# Side-chain replacements in a minibinder for an Hpt domain

The target was an Hpt domain-containing protein from Methylobacterium.

Target sequence: MSTPELVNASTIDELADVIGMERLEKLIDRFIASLAEAFPGEGRAAAEVGREAHTFVSMAGMLGCDALSEACRTLEHRVKRGEDIAAPLGEARRARDATHDALVRRRGG

Starting binder sequence: DDEEEAFARRLERRIKFYERHNNEGLDNEELKELLKEVLRRIREFLRRWRRRRRRRRRRRRWRRR

This is the structural model for those sequences.
Amino acid sequence: MSTPELVNASTIDELADVIGMERLEKLIDRFIASLAEAFPGEGRAAAEVGREAHTFVSMAGMLGCDALSEACRTLEHRVKRGEDIAAPLGEARRARDATHDALVRRRGG
Amino acid sequence: DDEEEAFARRLERRIKFYERHNNEGLDNEELKELLKEVLRRIREFLRRWRRRRRRRRRRRRWRRR
């Protein structure tokens, strides 16, 4: 499959080697909590959505959540260009949910 | 030693990626502090790795080959 991974295991393992499992688990738990609050349903200005997307590009990328990072990059670019963001926002929300579920499953192991 | 260098370069790219997408505007204070600590530890690892590489680049027993 050429689809970006929801959670890249190699990336997670590399971080664990450098910062230790305890800190990695705290980072993942905090990130899961952030995903639960990400891109809420209504009343957000496009600029605010774009700033949120910008934040998730880096955080998701650091953790190997490549699908979410890519979706948020697309969303951020659309916001910056002043274009309609309905489609990329929908994609980011779907990636948020899939990534959240994948991380929760990984933490349960 | 090629595996260690590849690992270090991947970490360098991750830090550069994160810095390019600066999260100073992030309003989750606990997450911000945790990420700063993670980045500090990665930077410390890279600094020590560079020092080891420069100082004593010899064939040494390595934990995993």

All structures and binding outcomes described here were predicted by computer, not measured.

## Trial 1

The binder variant carrying Glu30Val, Leu34Ile and Glu37Val was assessed first, and its predicted binding was weaker than that of the parent sequence (the best design so far, here the starting one). All three replacements put β-branched side chains, which generally suit helices poorly, into the second helix. Neither design could be placed reliably on the target, so contacts offered no explanation. The replacements were discarded.

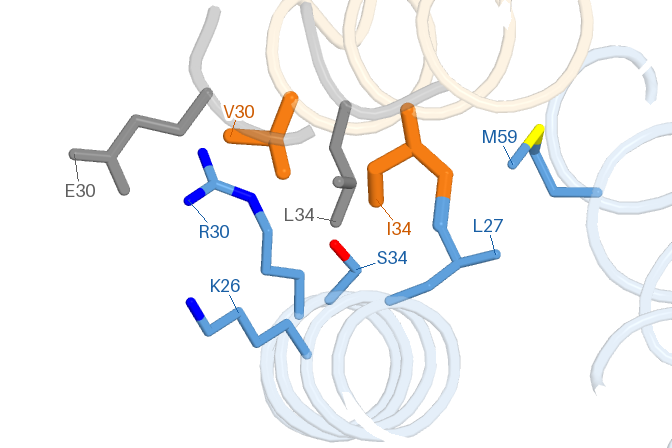
Binder replacements Leu34Ile and Glu30Val with target Lys26, Leu27 and Arg30, showing old side chains in gray, new ones in orange and target residues in blue. Throughout, dashed lines are the polar contacts of just the one model drawn; the text goes by what most predictions agree on, which may be fewer bonds.

## Trial 2

Tyr18Phe, Gly25Asp and Leu35Phe together left predicted affinity far higher. The binder now took up a well-defined position. Its Phe18, in the first helix, lay against target Ser58 and Met62, and its Phe35, in the second, met target Leu27, Met59, Met62 and Leu63. Asp25, in the connecting loop, only grazed target Arg51 and Thr55. Aromatic rings plausibly suited this methionine-rich surface, although no replacement was tested alone. All three were carried forward.

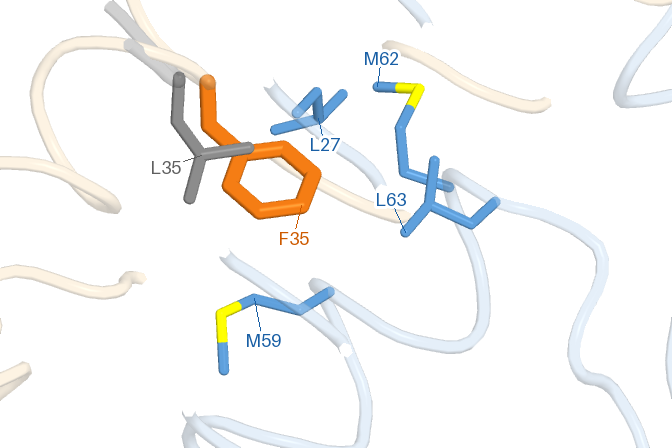
Binder Leu35Phe with target Leu27, Met59, Met62 and Leu63.

## Trial 3

In the Phe7Met and Ile42Leu variant, the binder's modelled hold on the target was stronger. In the second helix, Ile42 had hardly reached target Leu15, Val18 and Met62, whereas Leu42 settled against them, perhaps because leucine branches farther from the backbone. In the first helix, Met7 kept the contact with target Glu14 but lost target Val18. Binder Arg14 also gained a salt bridge to target Asp66. Both replacements were kept, with the credit undivided.

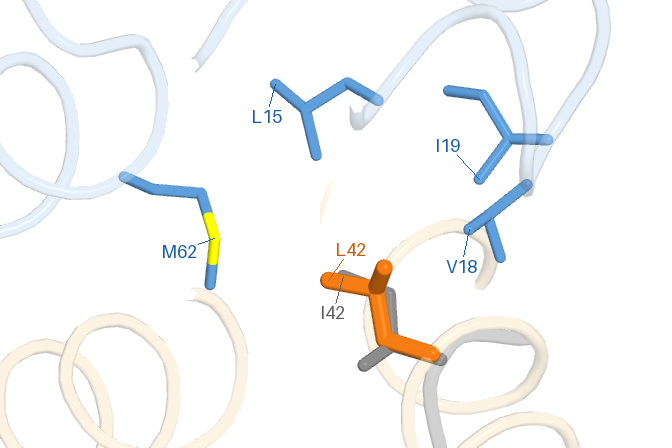
Binder Ile42Leu with target Leu15, Val18, Ile19 and Met62.

## Trial 4

The variant with Leu11Ile, Glu37Lys and Leu42Glu came next, and its predicted binding was far weaker than that of the parent sequence. Glu42 brought a charge to the nonpolar patch of target Leu15, Val18 and Met62 and made little contact there. Lys37 gave up Glu37's salt bridge to target Arg23, while Ile11, like the leucine before it, only skimmed the target. Binder Arg14 lost its links to target Thr11, Gly61 and Asp66, pairing instead with target Glu14. Either change of charge could have been costly, and the set was dropped.

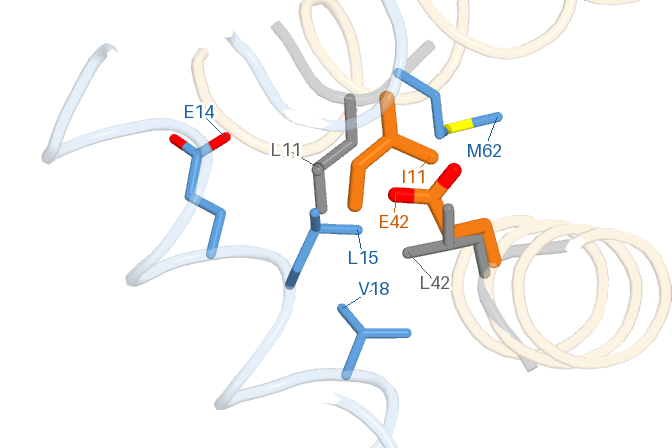
Binder Leu42Glu and Leu11Ile with target Glu14, Leu15, Val18 and Met62.

## Trial 5

Glu30Arg with Arg41Gln, both in the second helix, appeared to leave computed affinity much lower. The variant had no reliable placement on the target. In the parent sequence, binder Glu30 had formed a salt bridge with target Arg30, so an arginine there may have turned attraction into repulsion. Binder Arg41 had rested on target Ile19 and Arg23 despite the nearby like charge, and that packing may also have mattered. Neither replacement was kept.

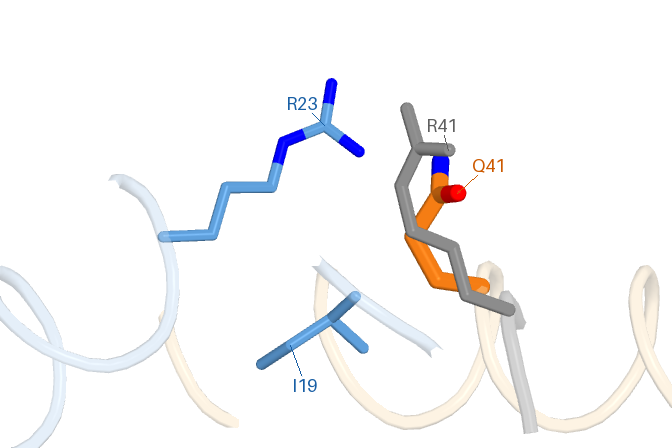
Binder Arg41Gln with target Ile19 and Arg23.

## Trial 6

With Phe18Thr and Glu37Asp, the binder's predicted hold was far weaker. Thr18 still met target Met62 but no longer covered target Ser58, which also lost its hydrogen bond from binder Asn23. The shorter Asp37 preserved the salt bridge to target Arg23. Loss of the large ring therefore seemed the likelier cause, though this was not isolated. The parent sequence stayed.

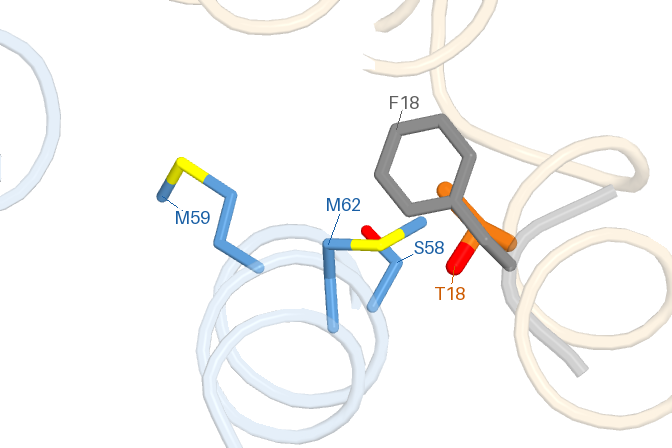
Binder Phe18Thr with target Ser58, Met59 and Met62.

## Trial 7

Leu34Asp was assessed alone, and its modelled binding was on par with that of the parent sequence. Leu34, in the second helix, had lain against target Lys26, Leu27 and Arg30. Asp34 kept the latter two contacts and formed a salt bridge with that arginine. Beside these basic residues, charge pairing apparently made up for lost nonpolar contact. Leucine was retained.

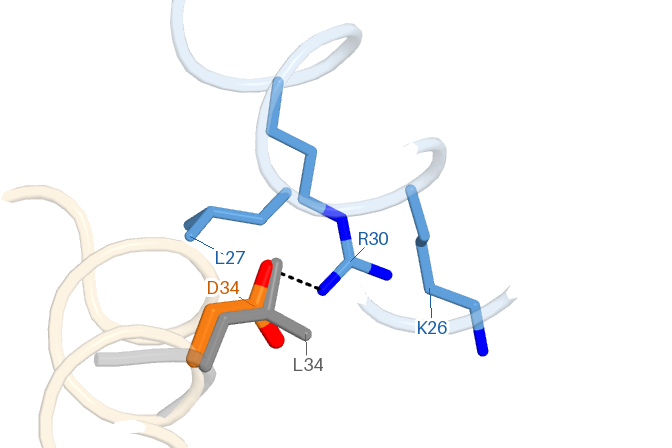
Binder Leu34Asp with target Lys26, Leu27 and Arg30.

## Trial 8

Phe35Met, Leu39Ala and Phe45Tyr, all in the second helix, left predicted affinity far lower. Met35 reached target Leu27, Met59 and Met62 but, unlike phenylalanine, missed Leu63. Ala39 kept only a trace of leucine's contact with target Met62, while Tyr45 sat on target Val18 as Phe45 had. Thinner packing around the methionines was a plausible cause, although the added hydroxyl could not be excluded. All three were rejected.

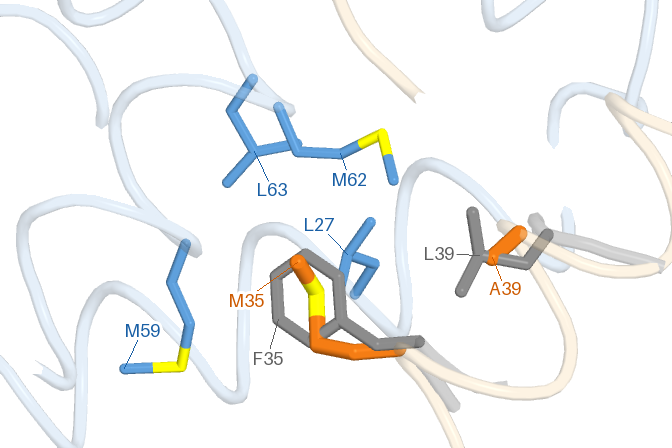
Binder Phe35Met and Leu39Ala with target Leu27, Met59, Met62 and Leu63.

## Trial 9

In the Glu30Trp and Arg41Thr variant, the computed hold on the target was much weaker. Trp30 lay against target Arg30 but could not reproduce glutamate's salt bridge. Thr41 looked reasonable, meeting target Val18 and Ile19 and replacing the like-charge approach to target Arg23 with a hydrogen bond. Binder Asn23, however, lost its hydrogen bond to target Ser58. As in trial 5, positions 30 and 41 changed together, so their effects could not be separated. The variant was set aside.

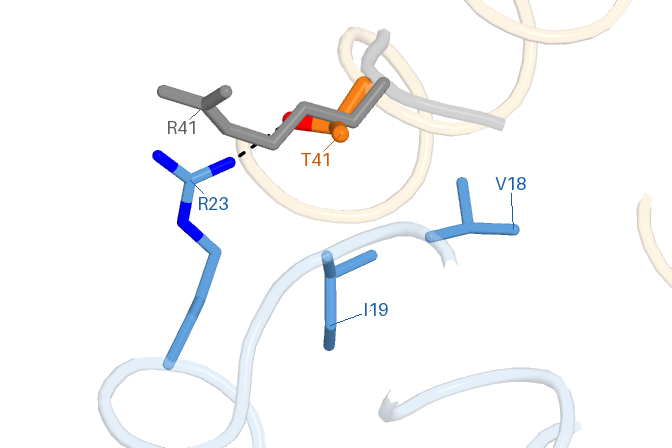
Binder Arg41Thr with target Val18, Ile19 and Arg23.

## Trial 10

The Phe45Val variant was examined next, and its predicted binding was far weaker than that of the parent sequence. Phe45 had reached from the second helix onto target Val18, which the short valine scarcely touched. The first helix changed partners too: binder Arg14 exchanged target Asp66 for Glu14, and binder Phe17 exchanged target Val57 for Met62. This single replacement suggested that a large side chain at position 45 helped seat the whole binder. Phenylalanine stayed.

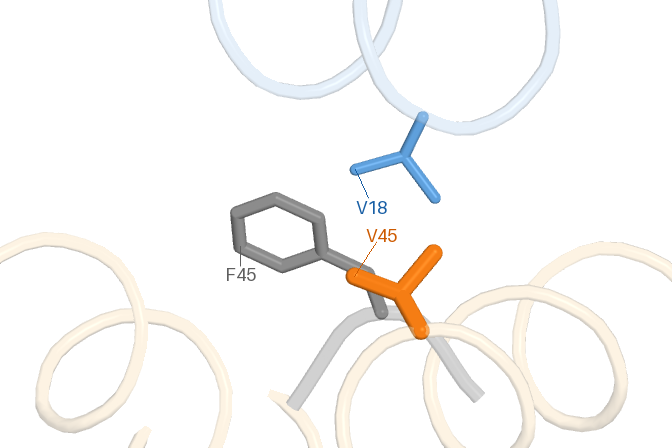
Binder Phe45Val with target Val18.

## Trial 11

Ile15Leu, in the first helix, seemed to leave predicted affinity higher. Both side chains only brushed target Met62, so direct contact did not explain the gain. Binder Leu11, however, now sat more closely against target Glu14 and Leu15, while binder Leu39 eased away from target Met62. Leucine favors helices more than isoleucine does and may have adjusted how this one lay. The variant became the parent sequence.

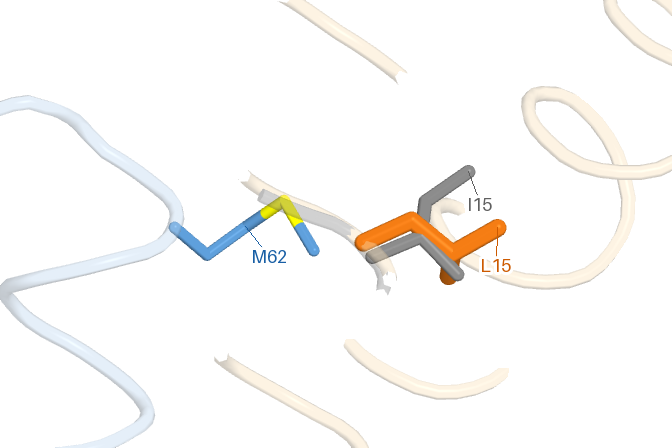
Binder Ile15Leu with target Met62.

## Trial 12

With Arg14Trp and Phe35Gln, the binder's modelled hold was far weaker. No dependable bound arrangement emerged. Binder Arg14 had hydrogen-bonded to target Thr11 and the backbone of Gly61, rested on Met62 and formed a salt bridge with Asp66, a network that tryptophan was poorly equipped to reproduce. Gln35 put a polar amide where a ring had covered target Leu27, Met59, Met62 and Leu63. Either loss might have sufficed, and both replacements were discarded.

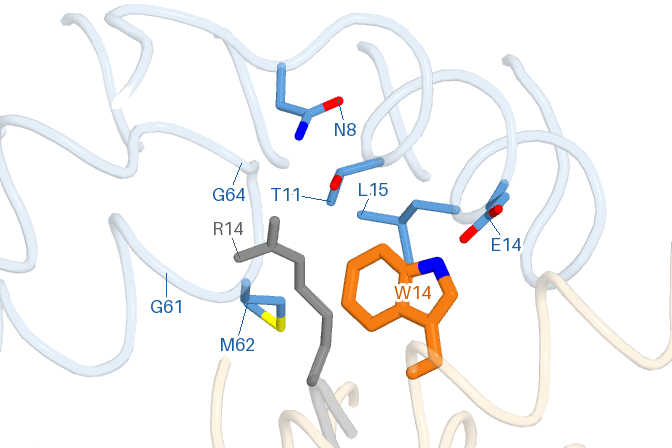
Binder Arg14Trp with target Thr11, Glu14, Gly61 and Met62.

## Trial 13

The variant assessed here carried Leu31Thr and Leu39Gly, and its predicted binding was weaker than that of the parent sequence. Binder Leu31 had lain against target Arg30 and Met59, whereas Thr31 offered only a hydrogen bond to that arginine. Position 39 made marginal contact with target Met62 before and after, but glycine may have loosened the second helix. Both leucines were retained.

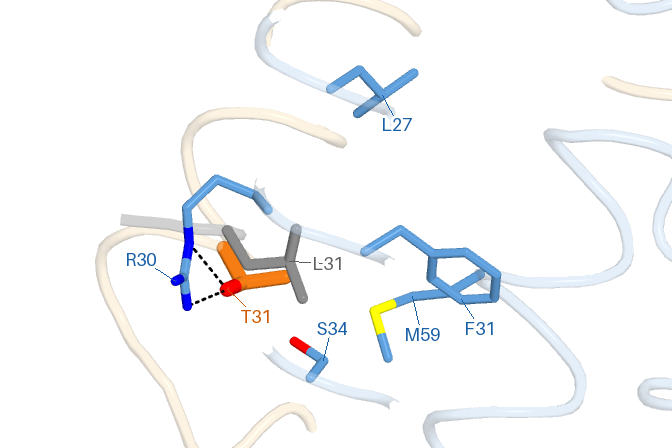
Binder Leu31Thr with target Leu27, Arg30 and Met59.

## Trial 14

His21Asn, Asn23Ser and Arg58Gly left computed affinity lower. In the binder's loop, Asn21 stayed against target Val57 and Ser58 but traded histidine's backbone hydrogen bond with Ser58 for a bond to target Arg73. Ser23 moved onto target His54, to which binder Asn22 lost its backbone hydrogen bond. Position 58, late in the second helix, had no lasting target contact in either form. The new loop contacts apparently did not repay the losses, and the set was dropped.

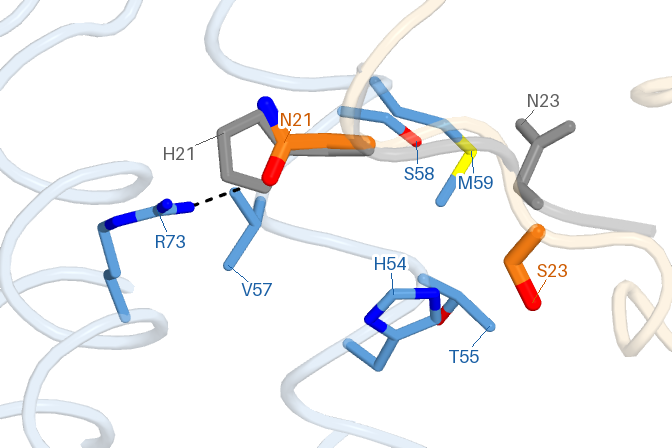
Binder His21Asn and Asn23Ser with target His54, Val57, Ser58 and Arg73.

## Trial 15

In the His21Asn and Asn22Tyr variant, the predicted hold on the target was weaker. Asn21 again lacked the backbone hydrogen bond to target Ser58, forming one to target His54 instead. Tyr22 lost Asn22's bond to that histidine and made only glancing contact. Extra packing by binder Leu15, Phe18 and Asn23 evidently did not compensate. His21Asn was common to this trial and trial 14, which cast suspicion on it without isolating it. The loop was left unchanged.

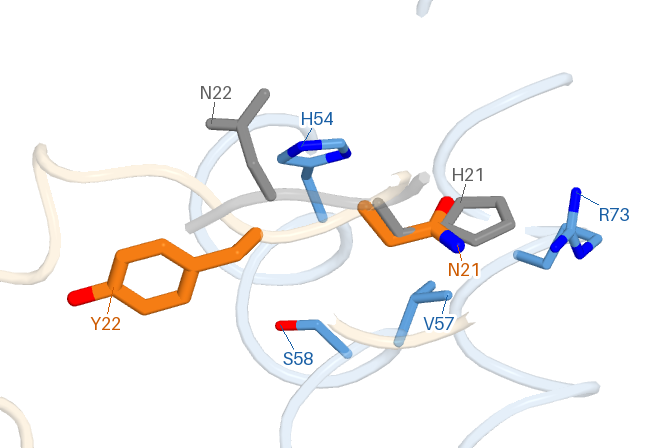
Binder His21Asn and Asn22Tyr with target His54, Val57 and Ser58.

## Trial 16

Asp2Glu, Glu24Pro and Leu34Asp were assessed together, and modelled binding was weaker than that of the parent sequence. Asp34 formed salt bridges with target Lys26 and Arg30 but left target Leu27. Positions 2 and 24 had no persistent target contact before or after. Proline restricts the backbone and may have reshaped the loop, where binder His21 switched its backbone hydrogen bond from target Ser58 to His54. None was carried forward.

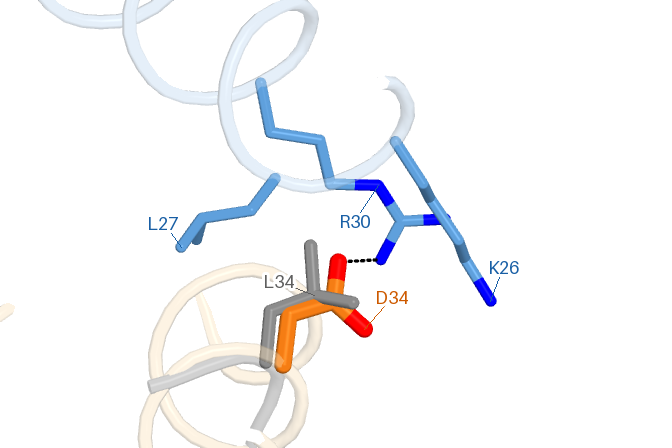
Binder Leu34Asp with target Lys26, Leu27 and Arg30.

## Trial 17

Leu34Asp alone, now in the parent sequence containing Leu15, left predicted affinity about where it was. In place of leucine's packing, Asp34 paired with target Lys26 and Arg30 while staying against target Leu27 and Arg30. This agreed with trial 7 and suggested that the decline in trial 16 involved the accompanying replacements. Leu34 was retained.

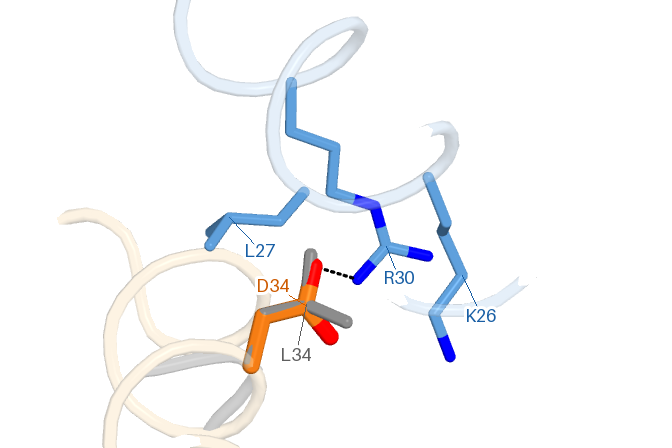
Binder Leu34Asp with target Lys26, Leu27 and Arg30.

## What the predictions favored

The best design came from trial 11 and carried Phe7Met, Ile15Leu, Tyr18Phe, Gly25Asp, Leu35Phe and Ile42Leu. It had a confidently modelled interface and was predicted to bind far better than the starting design.

Final binder sequence: DDEEEAMARRLERRLKFFERHNNEDLDNEELKELFKEVLRRLREFLRRWRRRRRRRRRRRRWRRR

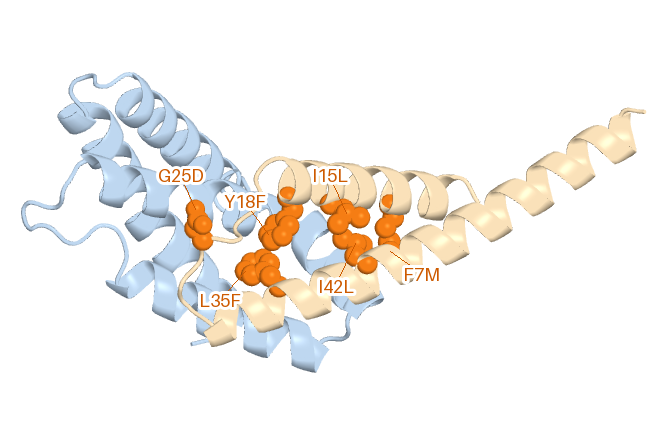
The final complex, with the target in pale blue, the binder in pale orange and side chains that differ from the start as orange spheres.

The predictions favored large nonpolar side chains over the target's hydrophobic surface. Binder Phe18, Phe35 and Leu42 converged on target Met62, with Leu31 on target Met59 and Phe45 on target Val18. The clearest evidence, from single replacements, supported phenylalanine over valine at binder position 45 and leucine over isoleucine at 15.

Around this core, the favored design paired opposite charges: binder Arg14 with target Asp66, binder Glu30 with target Arg30, and binder Glu37 with target Arg23. Binder Arg41 lay on target Ile19, and loop residues His21 and Asn22 made backbone hydrogen bonds to target Ser58 and His54. Binder position 34 accepted either leucine or aspartate.

The predictions argued against small or polar side chains in the core, charge reversals facing the target's arginines, and disturbance of the loop's hydrogen bonds. Because most of these changes came in combination, they were warnings about regions more than verdicts on individual residues.